# Mutating a minibinder against eIF5A-3

The target is eukaryotic translation initiation factor 5A-3 from Magnoliopsida.

Target sequence: MSDEEHHFESKADAGASKTYPQQAGTIRKNGYIVIKGRPCKVVEVSTSKTGKHGHAKCHFVAIDIFNGKKLEDIVPSSHNCDVPHVNRTDYQLIDISEDGFVSLLTESGNTKDDLRLPTDESLLKQVKDGFQEGKDLVVSVMSAMGEEQINAIKDIGTKN

Starting binder sequence: NERRFARLIRLLVRFFIRAYRKRSRRMLHEAMAFLNNIEEQFKADGFHNPEFDEFLARMRREIERELAQ

Folding the sequences together gives this model.
Amino acid sequence: MSDEEHHFESKADAGASKTYPQQAGTIRKNGYIVIKGRPCKVVEVSTSKTGKHGHAKCHFVAIDIFNGKKLEDIVPSSHNCDVPHVNRTDYQLIDISEDGFVSLLTESGNTKDDLRLPTDESLLKQVKDGFQEGKDLVVSVMSAMGEEQINAIKDIGTKN
Amino acid sequence: NERRFARLIRLLVRFFIRAYRKRSRRMLHEAMAFLNNIEEQFKADGFHNPEFDEFLARMRREIERELAQ
């Protein structure tokens, strides 16, 4: 049904669209793709052709950017996939509450208090230990398709 | 709103202490931005508490003193 997207009516749905279309054949490793309604980061792409007259197909292996589950899809190279808008925002870590929420600070001085500590054991330890040691910590928050999560931490520990 | 604003002030204090201990000008600038935003929230809510205002004024002086060094 890819031909119907050329009718100029398919693109107009979203001033607030969570995804955009992109041909499967142009999606590369480290790019993003929606599989089974999940925002995923592509970790492997392979292309195959069935017989000498067949159309190329892309086999994507990807990791859900929030829950870490592996997902796969096979899509004809010429077909559109949904690609999530993925945003990454850095925040100053200013506090960790006893109930497991973090307090984050934007450059404008607003607070963001609605995120929990990460569930990944290694990242959780880095955040807690770095905070306890008084490090100058910036957390990276990834957001896509209505979800968001702390997915990285940086020690900005440059002396100035 | 007093409880919420008291929490913001506690967060500012805890963050300033960390910025001071680290001797981080970057964190001190972030603390000043946080303080300014708290004052804007006071105004937006019509919140008037002289004790909180006096405390924020003292914190501003401390942050400015550290940034001048």

All structures and binding effects here are computed estimates that await experimental confirmation.

## Round 1: p.Arg18Tyr

Binder Arg18, in helix 1, hydrogen-bonds to the backbone of target Leu93 and Lys135 and rests against Phe131. Which binds more strongly, the tyrosine variant or its parent, the starting design?

Prediction: The parent, by far. The variant cannot be placed reliably on the target, perhaps because arginine's hydrogen bonds are lost.

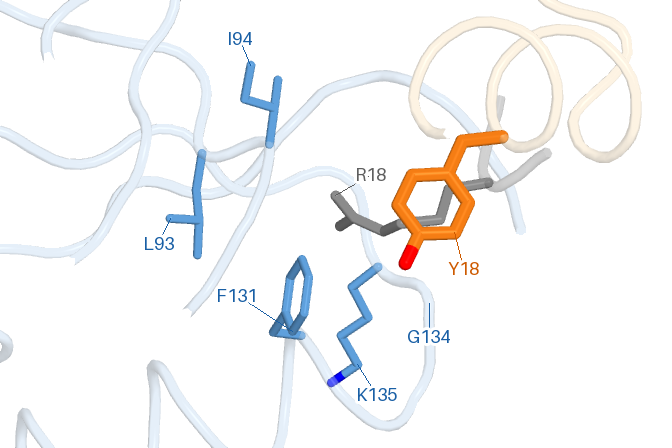
p.Arg18Tyr near target Leu93, Phe131 and Lys135, with the old side chain gray, the new one orange and target residues blue. Dashes in these pictures mark polar contacts in a single prediction; some don't hold up in repeat predictions, and the text doesn't count them.

## Round 2: p.Phe15Leu/p.Arg18Ala/p.Met27Tyr

Besides Arg18, this changes binder Phe15 (helix 1), which lies against target Gln92 and Ile94, and Met27 (helix 2), which meets target Asp136. Does the variant retain, exceed or fall short of the parent's binding?

Prediction: It falls far short, with no dependable pose. Shrinking two interface side chains may hurt, but the mutations cannot be judged separately.

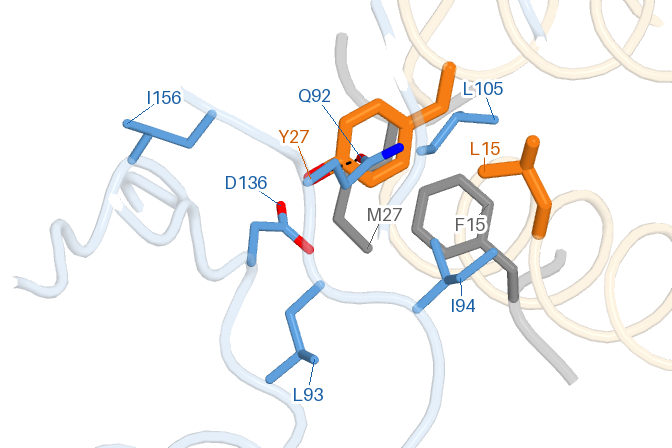
p.Met27Tyr and p.Phe15Leu near target Gln92, Ile94 and Asp136.

## Round 3: p.Leu8Met/p.Phe15Leu/p.Phe34Leu

Binder Leu8 (helix 1) grazes target Thr111, Phe15 meets Gln92 and Ile94, and Phe34 (helix 2) covers Ile94, Leu105 and Thr111. What happens to binding?

Prediction: It probably deteriorates, and the placement is uncertain. Two leucines may cover this largely nonpolar patch less fully than two rings.

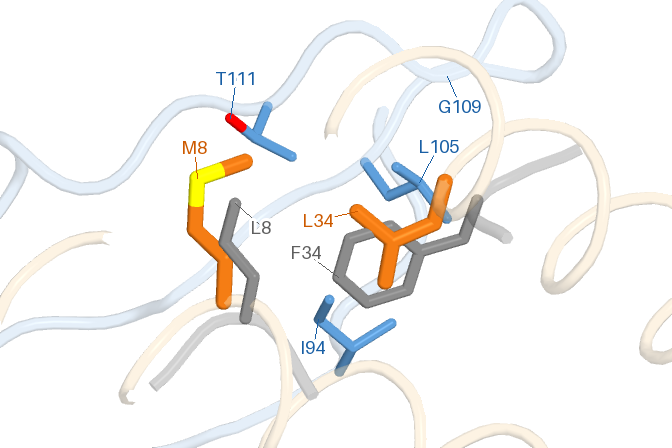
p.Phe34Leu and p.Leu8Met near target Ile94, Leu105 and Thr111.

## Round 4: p.Arg26Lys

Binder Arg26, in helix 2, forms a salt bridge with target Asp136, hydrogen-bonds to Gln92 and leans on Ile156. In what direction, if any, does lysine move binding?

Prediction: Downward, with no clear binding mode. Lysine keeps the charge but may be unable to link both polar partners as arginine's broad guanidinium group does.

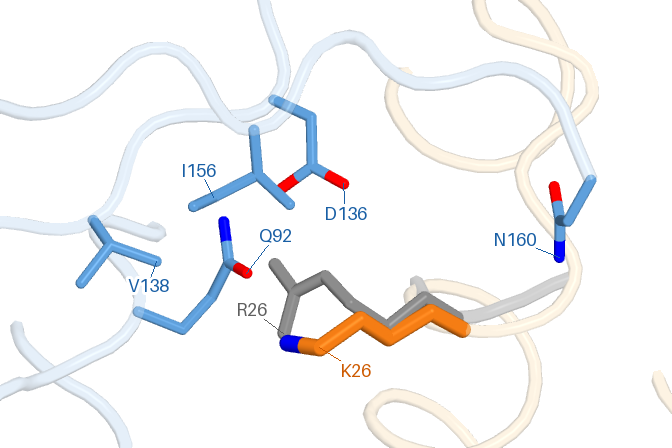
p.Arg26Lys, laid onto the parent's pose, near target Gln92, Asp136 and Ile156.

## Round 5: p.Phe15Ile

Binder Phe15, beside target Gln92 and Ile94, now changes alone. How does isoleucine look for binding?

Prediction: Poor; binding weakens and the pose is doubtful. A shorter, branched side chain probably cannot reproduce the ring's flat contact.

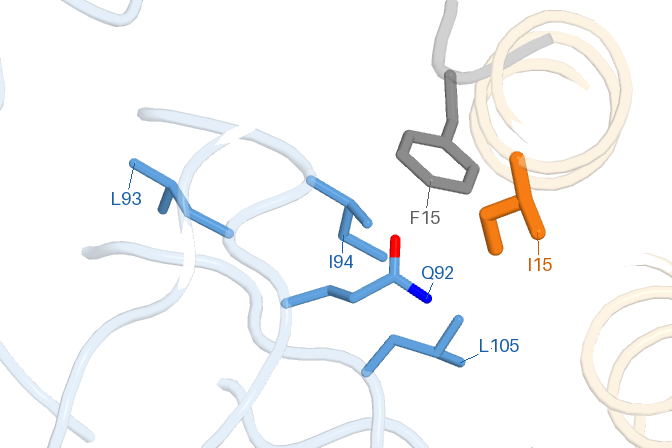
p.Phe15Ile near target Gln92 and Ile94.

## Round 6: p.Lys22Ala

Binder Lys22, in helix 1, only brushes target Gly134, Asp136 and Gly157. Where does the alanine variant stand relative to the parent?

Prediction: Far ahead, and it becomes the parent. Ala22 keeps just a light touch on target Gly134, so contacts do not explain the gain. Removing a long, charged side chain may ease crowding, and alanine favors helices.

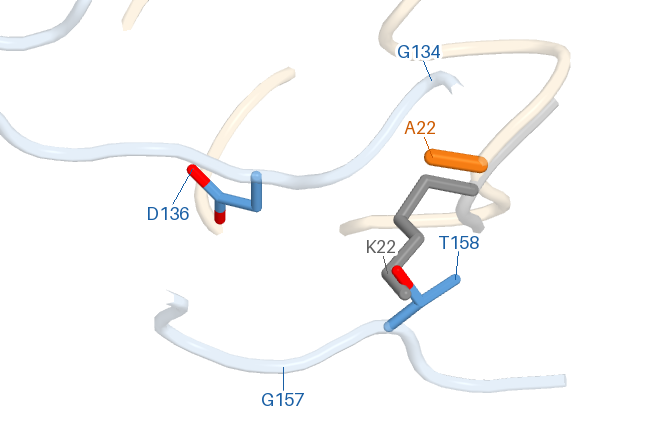
p.Lys22Ala near target Gly134, Asp136 and Gly157.

## Round 7: p.Arg18Phe

In this parent, binder Arg18 has steady contact only with target Phe131. Which binds more strongly, the parent or the phenylalanine variant?

Prediction: The parent, by a wide margin. No reliable complex emerges, suggesting that a nonpolar ring alone does not suit this site.

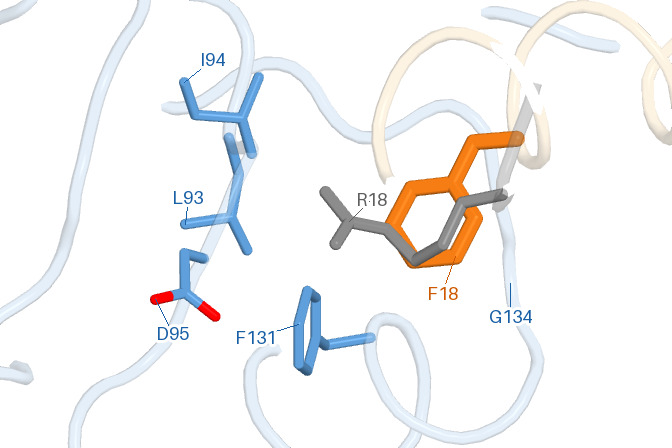
p.Arg18Phe near target Leu93, Phe131 and Gly134.

## Round 8: p.Arg18Glu

This reverses the charge of binder Arg18, next to target Phe131. Does the variant retain, exceed or fall short of the parent's binding?

Prediction: It falls well short and has no settled pose. Glutamate is shorter, cannot donate hydrogen bonds to backbone carbonyls and may be repelled by nearby target Asp95.

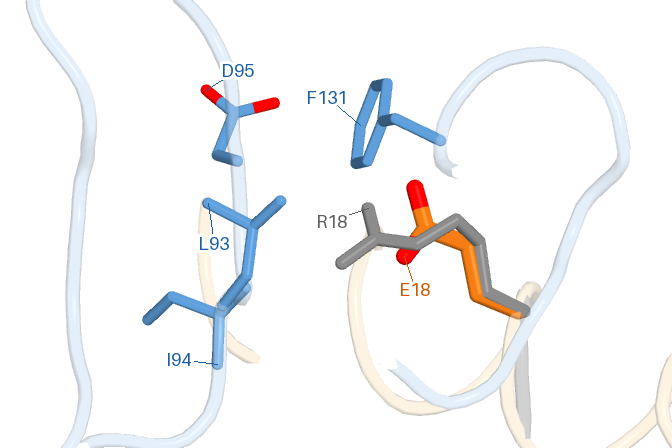
p.Arg18Glu, laid onto the parent's pose, near target Leu93, Asp95 and Phe131.

## Round 9: p.Phe34Trp

Binder Phe34 sits on target Ile94, Leu105 and Thr111. What happens to binding with a larger ring?

Prediction: It probably stays level, and the parent is kept. Trp34 retains those partners and adds packing and a backbone hydrogen bond at target Gly109. Binder Arg4 and Arg7 gain hydrogen bonds to target Asn110 and Thr111, respectively. However, binder Asn37 loses target Asn110, and binder Leu11 trades target Ser103 for Ile94. Gains and losses appear to cancel.

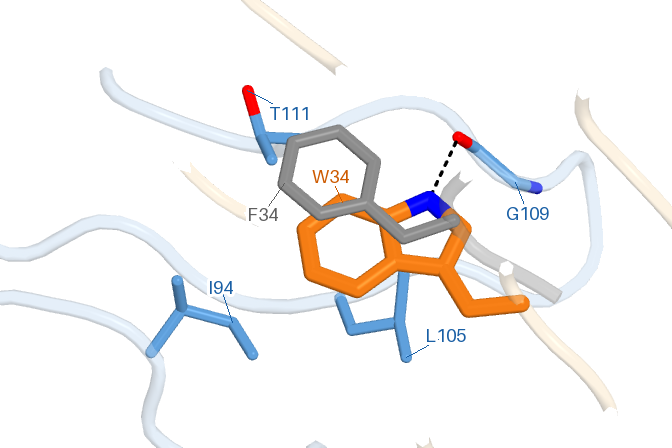
p.Phe34Trp near target Ile94, Leu105, Gly109 and Thr111.

## Round 10: p.Arg26Leu

Binder Arg26 still engages target Gln92, Asp136 and Ile156. In what direction, if any, does leucine move binding?

Prediction: Sharply downward, with no trustworthy placement. Leucine offers neither a salt bridge nor a side-chain hydrogen bond, which likely accounts for the drop.

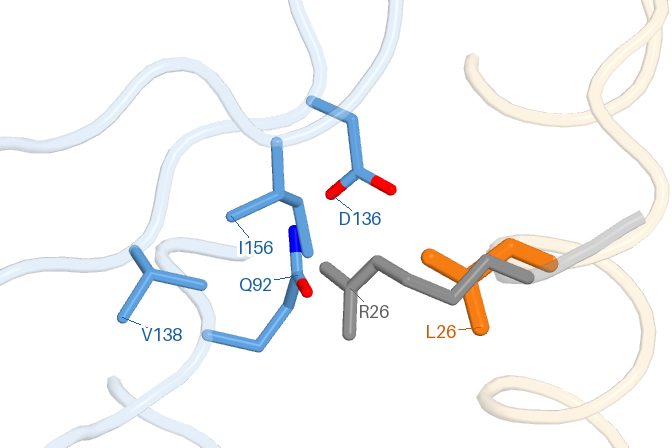
p.Arg26Leu near target Gln92, Asp136 and Ile156.

## Round 11: p.Leu8Thr/p.Arg18Val/p.Arg23Asp

Binder Leu8 skims target Thr111, Arg18 meets Phe131, and Arg23, in the loop, has no lasting partner. How does this combination look for binding?

Prediction: Very poor, and the pose is unresolved. Valine may be too short at position 18, and threonine and valine both favor helices less, though no mutation is isolated.

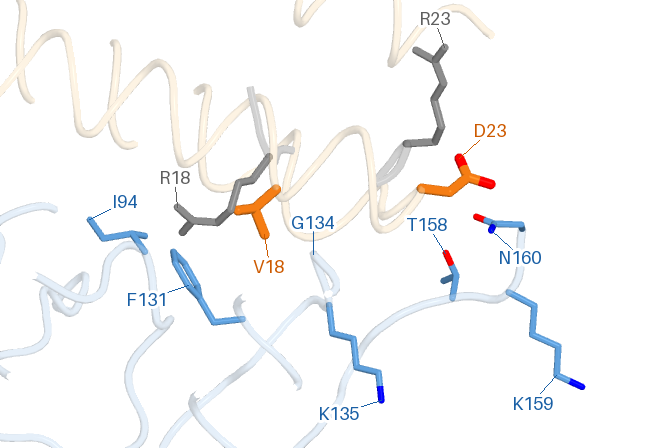
p.Arg18Val and p.Arg23Asp near target Phe131, Lys135 and Lys159.

## Round 12: p.Leu11Met/p.Phe15Trp/p.Arg18Leu

Along helix 1, binder Leu11 touches target Asp95 and Ser103, Phe15 touches Gln92 and Ile94, and Arg18 touches Phe131. Where does the variant stand?

Prediction: Far behind the parent, without a credible pose. Lost hydrogen-bonding capacity at position 18 or extra bulk at 15 could contribute.

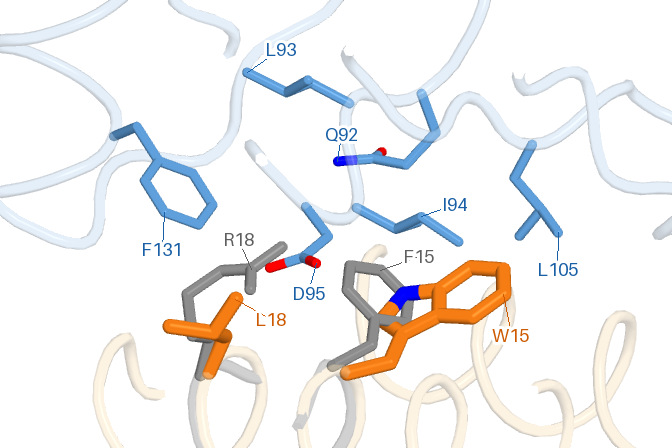
p.Arg18Leu and p.Phe15Trp, laid onto the parent's pose, near target Gln92, Ile94 and Phe131.

## Round 13: p.Arg7Pro

Binder Arg7, in helix 1, forms a salt bridge with target Asp113. Which binds more strongly, the proline variant or the parent?

Prediction: The parent. Pro7 makes no steady target contact, although binder Leu11 gains one with target Ile94. The missing salt bridge and proline's tendency to disrupt helices may both matter.

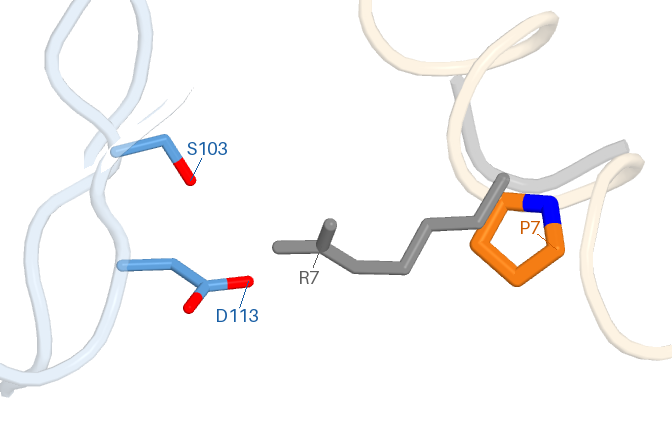
p.Arg7Pro near target Ser103 and Asp113.

## Round 14: p.Arg18Tyr

Tyrosine again replaces binder Arg18, beside target Phe131, now with Ala22 present. Does the variant retain, exceed or fall short of the parent's binding?

Prediction: It exceeds it and becomes the parent. Tyr18 nestles among target Leu93, Ile94, Phe131, Gly134 and Lys135 and hydrogen-bonds to the Lys135 backbone. Binder Arg14 and Ser24 add packing on target Asp95 and Asp136, respectively, while binder Phe34 loses target Ile94.

Since phenylalanine fares badly with Ala22, the hydroxyl probably matters. The only difference from round 1 is p.Lys22Ala, one helical turn away, which may give the ring room to settle.

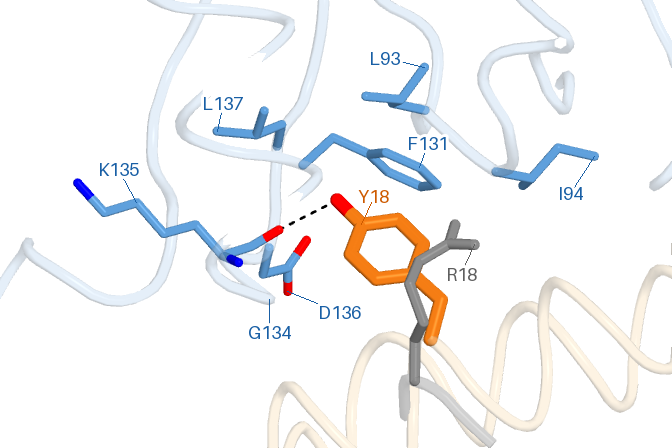
p.Arg18Tyr near target Leu93, Ile94, Phe131, Gly134 and Lys135.

## Round 15: p.Phe34Met

Binder Phe34 now rests on target Leu105 and Thr111. What happens to binding with methionine there?

Prediction: It probably deteriorates greatly, and the placement becomes unreliable. With these neighbors, a slim, flexible chain may cover too little of the patch.

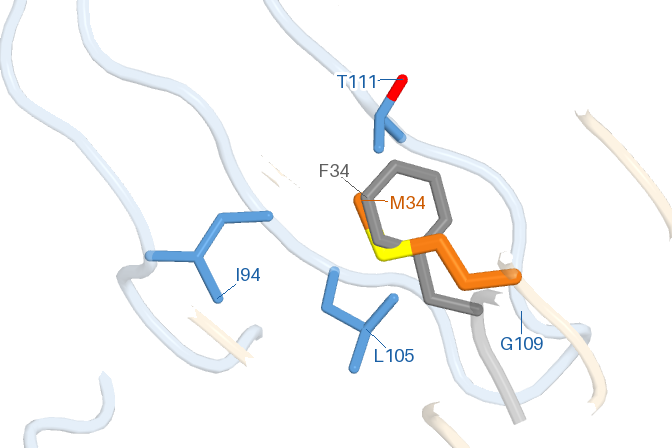
p.Phe34Met near target Ile94, Leu105 and Thr111.

## Round 16: p.Arg26Leu

Binder Arg26 keeps its links to target Gln92, Asp136 and Ile156 in the Tyr18 parent. In what direction, if any, does leucine move binding here?

Prediction: Steeply downward, again without a convincing pose. Tyr18 apparently cannot make up for those lost polar interactions.

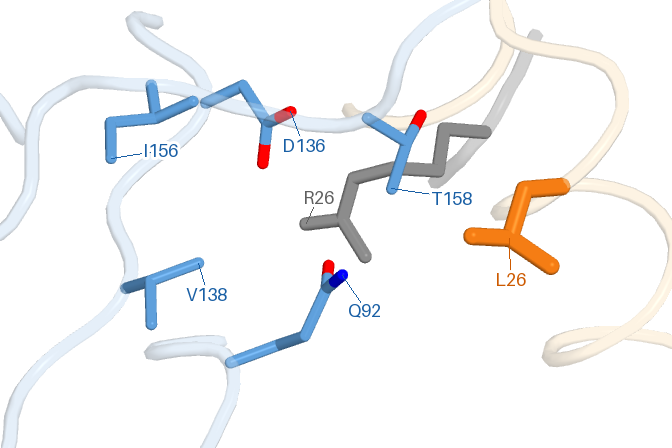
p.Arg26Leu near target Gln92, Asp136, Val138 and Ile156.

## Round 17: p.Ser24Asn

Binder Ser24, in the loop, sits against target Asp136 and hydrogen-bonds to it. How does asparagine look for binding?

Prediction: Very poor, with an uncertain pose. Asparagine can also donate hydrogen bonds, but its larger amide may not fit this close approach.

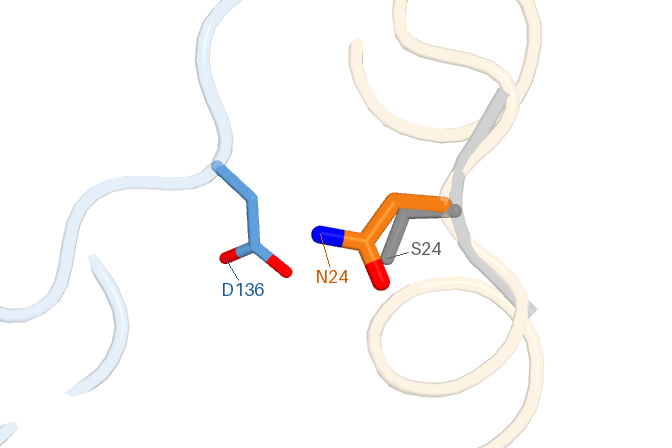
p.Ser24Asn, laid onto the parent's pose, near target Asp136.

## Round 18: p.Leu8Val/p.Leu11Met/p.Ala33Lys

Binder Leu8 lightly touches target Thr111, Leu11 lies against Asp95, and Ala33 (helix 2) grazes Gly109. Where does the variant stand?

Prediction: Well behind the parent, with no secure placement. Lysine might crowd the target's Gly109, or the other mutations might disturb helix packing; the cause remains open.

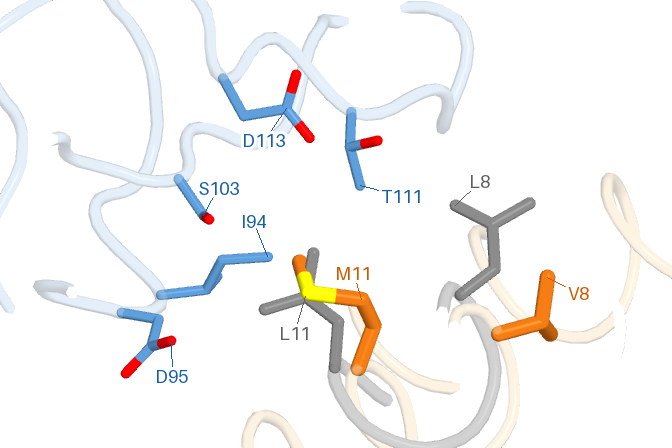
p.Leu11Met and p.Leu8Val near target Asp95, Ser103 and Thr111.

## Round 19: p.Ile17Glu/p.Glu30Leu/p.Phe34Met

Binder Ile17 (helix 1) has no steady target contact. In helix 2, Glu30 only brushes target Gln92, Leu105 and Thr106, while Phe34 rests on Leu105 and Thr111. Which binds more strongly, variant or parent?

Prediction: The variant, and all three mutations are kept. Leu30 presses against target Gln92 and Leu105, and Met34 against Ile94 and Leu105. Glu17 has no steady partner, and binder Ser24 loses its packing on target Asp136 but keeps the hydrogen bond.

Met34 alone is unfavorable in round 15, so its companions matter. Leu30 plausibly completes the nonpolar cover, though its effect is not separated from that of Glu17.

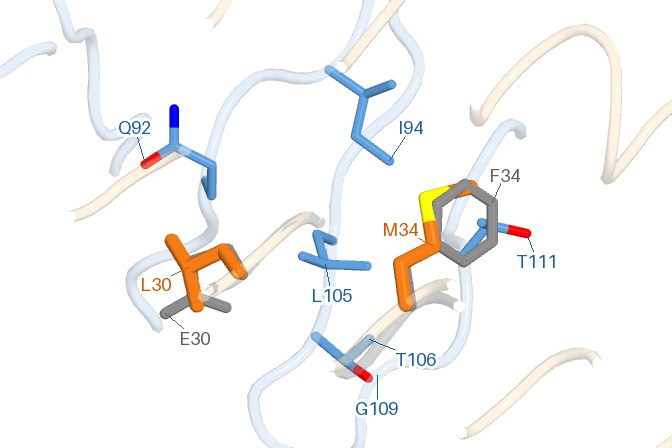
p.Phe34Met and p.Glu30Leu near target Gln92, Ile94 and Leu105.

## The final design

The best design carries p.Ile17Glu/p.Arg18Tyr/p.Lys22Ala/p.Glu30Leu/p.Phe34Met. It is predicted to bind far better than the starting design, with a confidently modelled interface.

Final binder sequence: NERRFARLIRLLVRFFEYAYRARSRRMLHLAMAMLNNIEEQFKADGFHNPEFDEFLARMRREIERELAQ

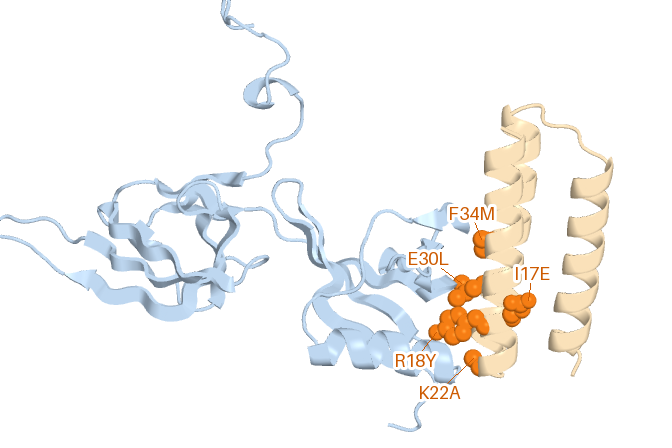
The final complex, with the target pale blue, the binder pale orange and the mutated side chains as orange spheres.

## What this target wants from a binder

The predictions favor nonpolar cover over target Ile94 and Leu105: phenylalanine at binder position 15, with Leu30 and Met34 together (tested only alongside Glu17). With Glu30 still present, an aromatic ring at 34 fares better than methionine.

Near target Phe131, they favor tyrosine at binder position 18, provided position 22 is alanine rather than lysine. In the final model, Tyr18 hydrogen-bonds to the backbone of target Lys135 and Leu137, and binder Arg21 to that of Phe131.

Around target Asp136, they favor arginine at binder position 26 and a small serine at 24, with Met27 packed alongside. Binder Arg7 and Arg14 pair with target Asp113 and Asp95, respectively, and binder Asn37 hydrogen-bonds to the backbone of target Ser108, although Arg14 and Asn37 are never varied.

The predictions argue against proline at binder position 7, isoleucine at 15, phenylalanine or glutamate at 18, asparagine at 24, and lysine or leucine at 26. They also favor judging each mutation in context, since both Tyr18 and Met34 fare differently once other positions change.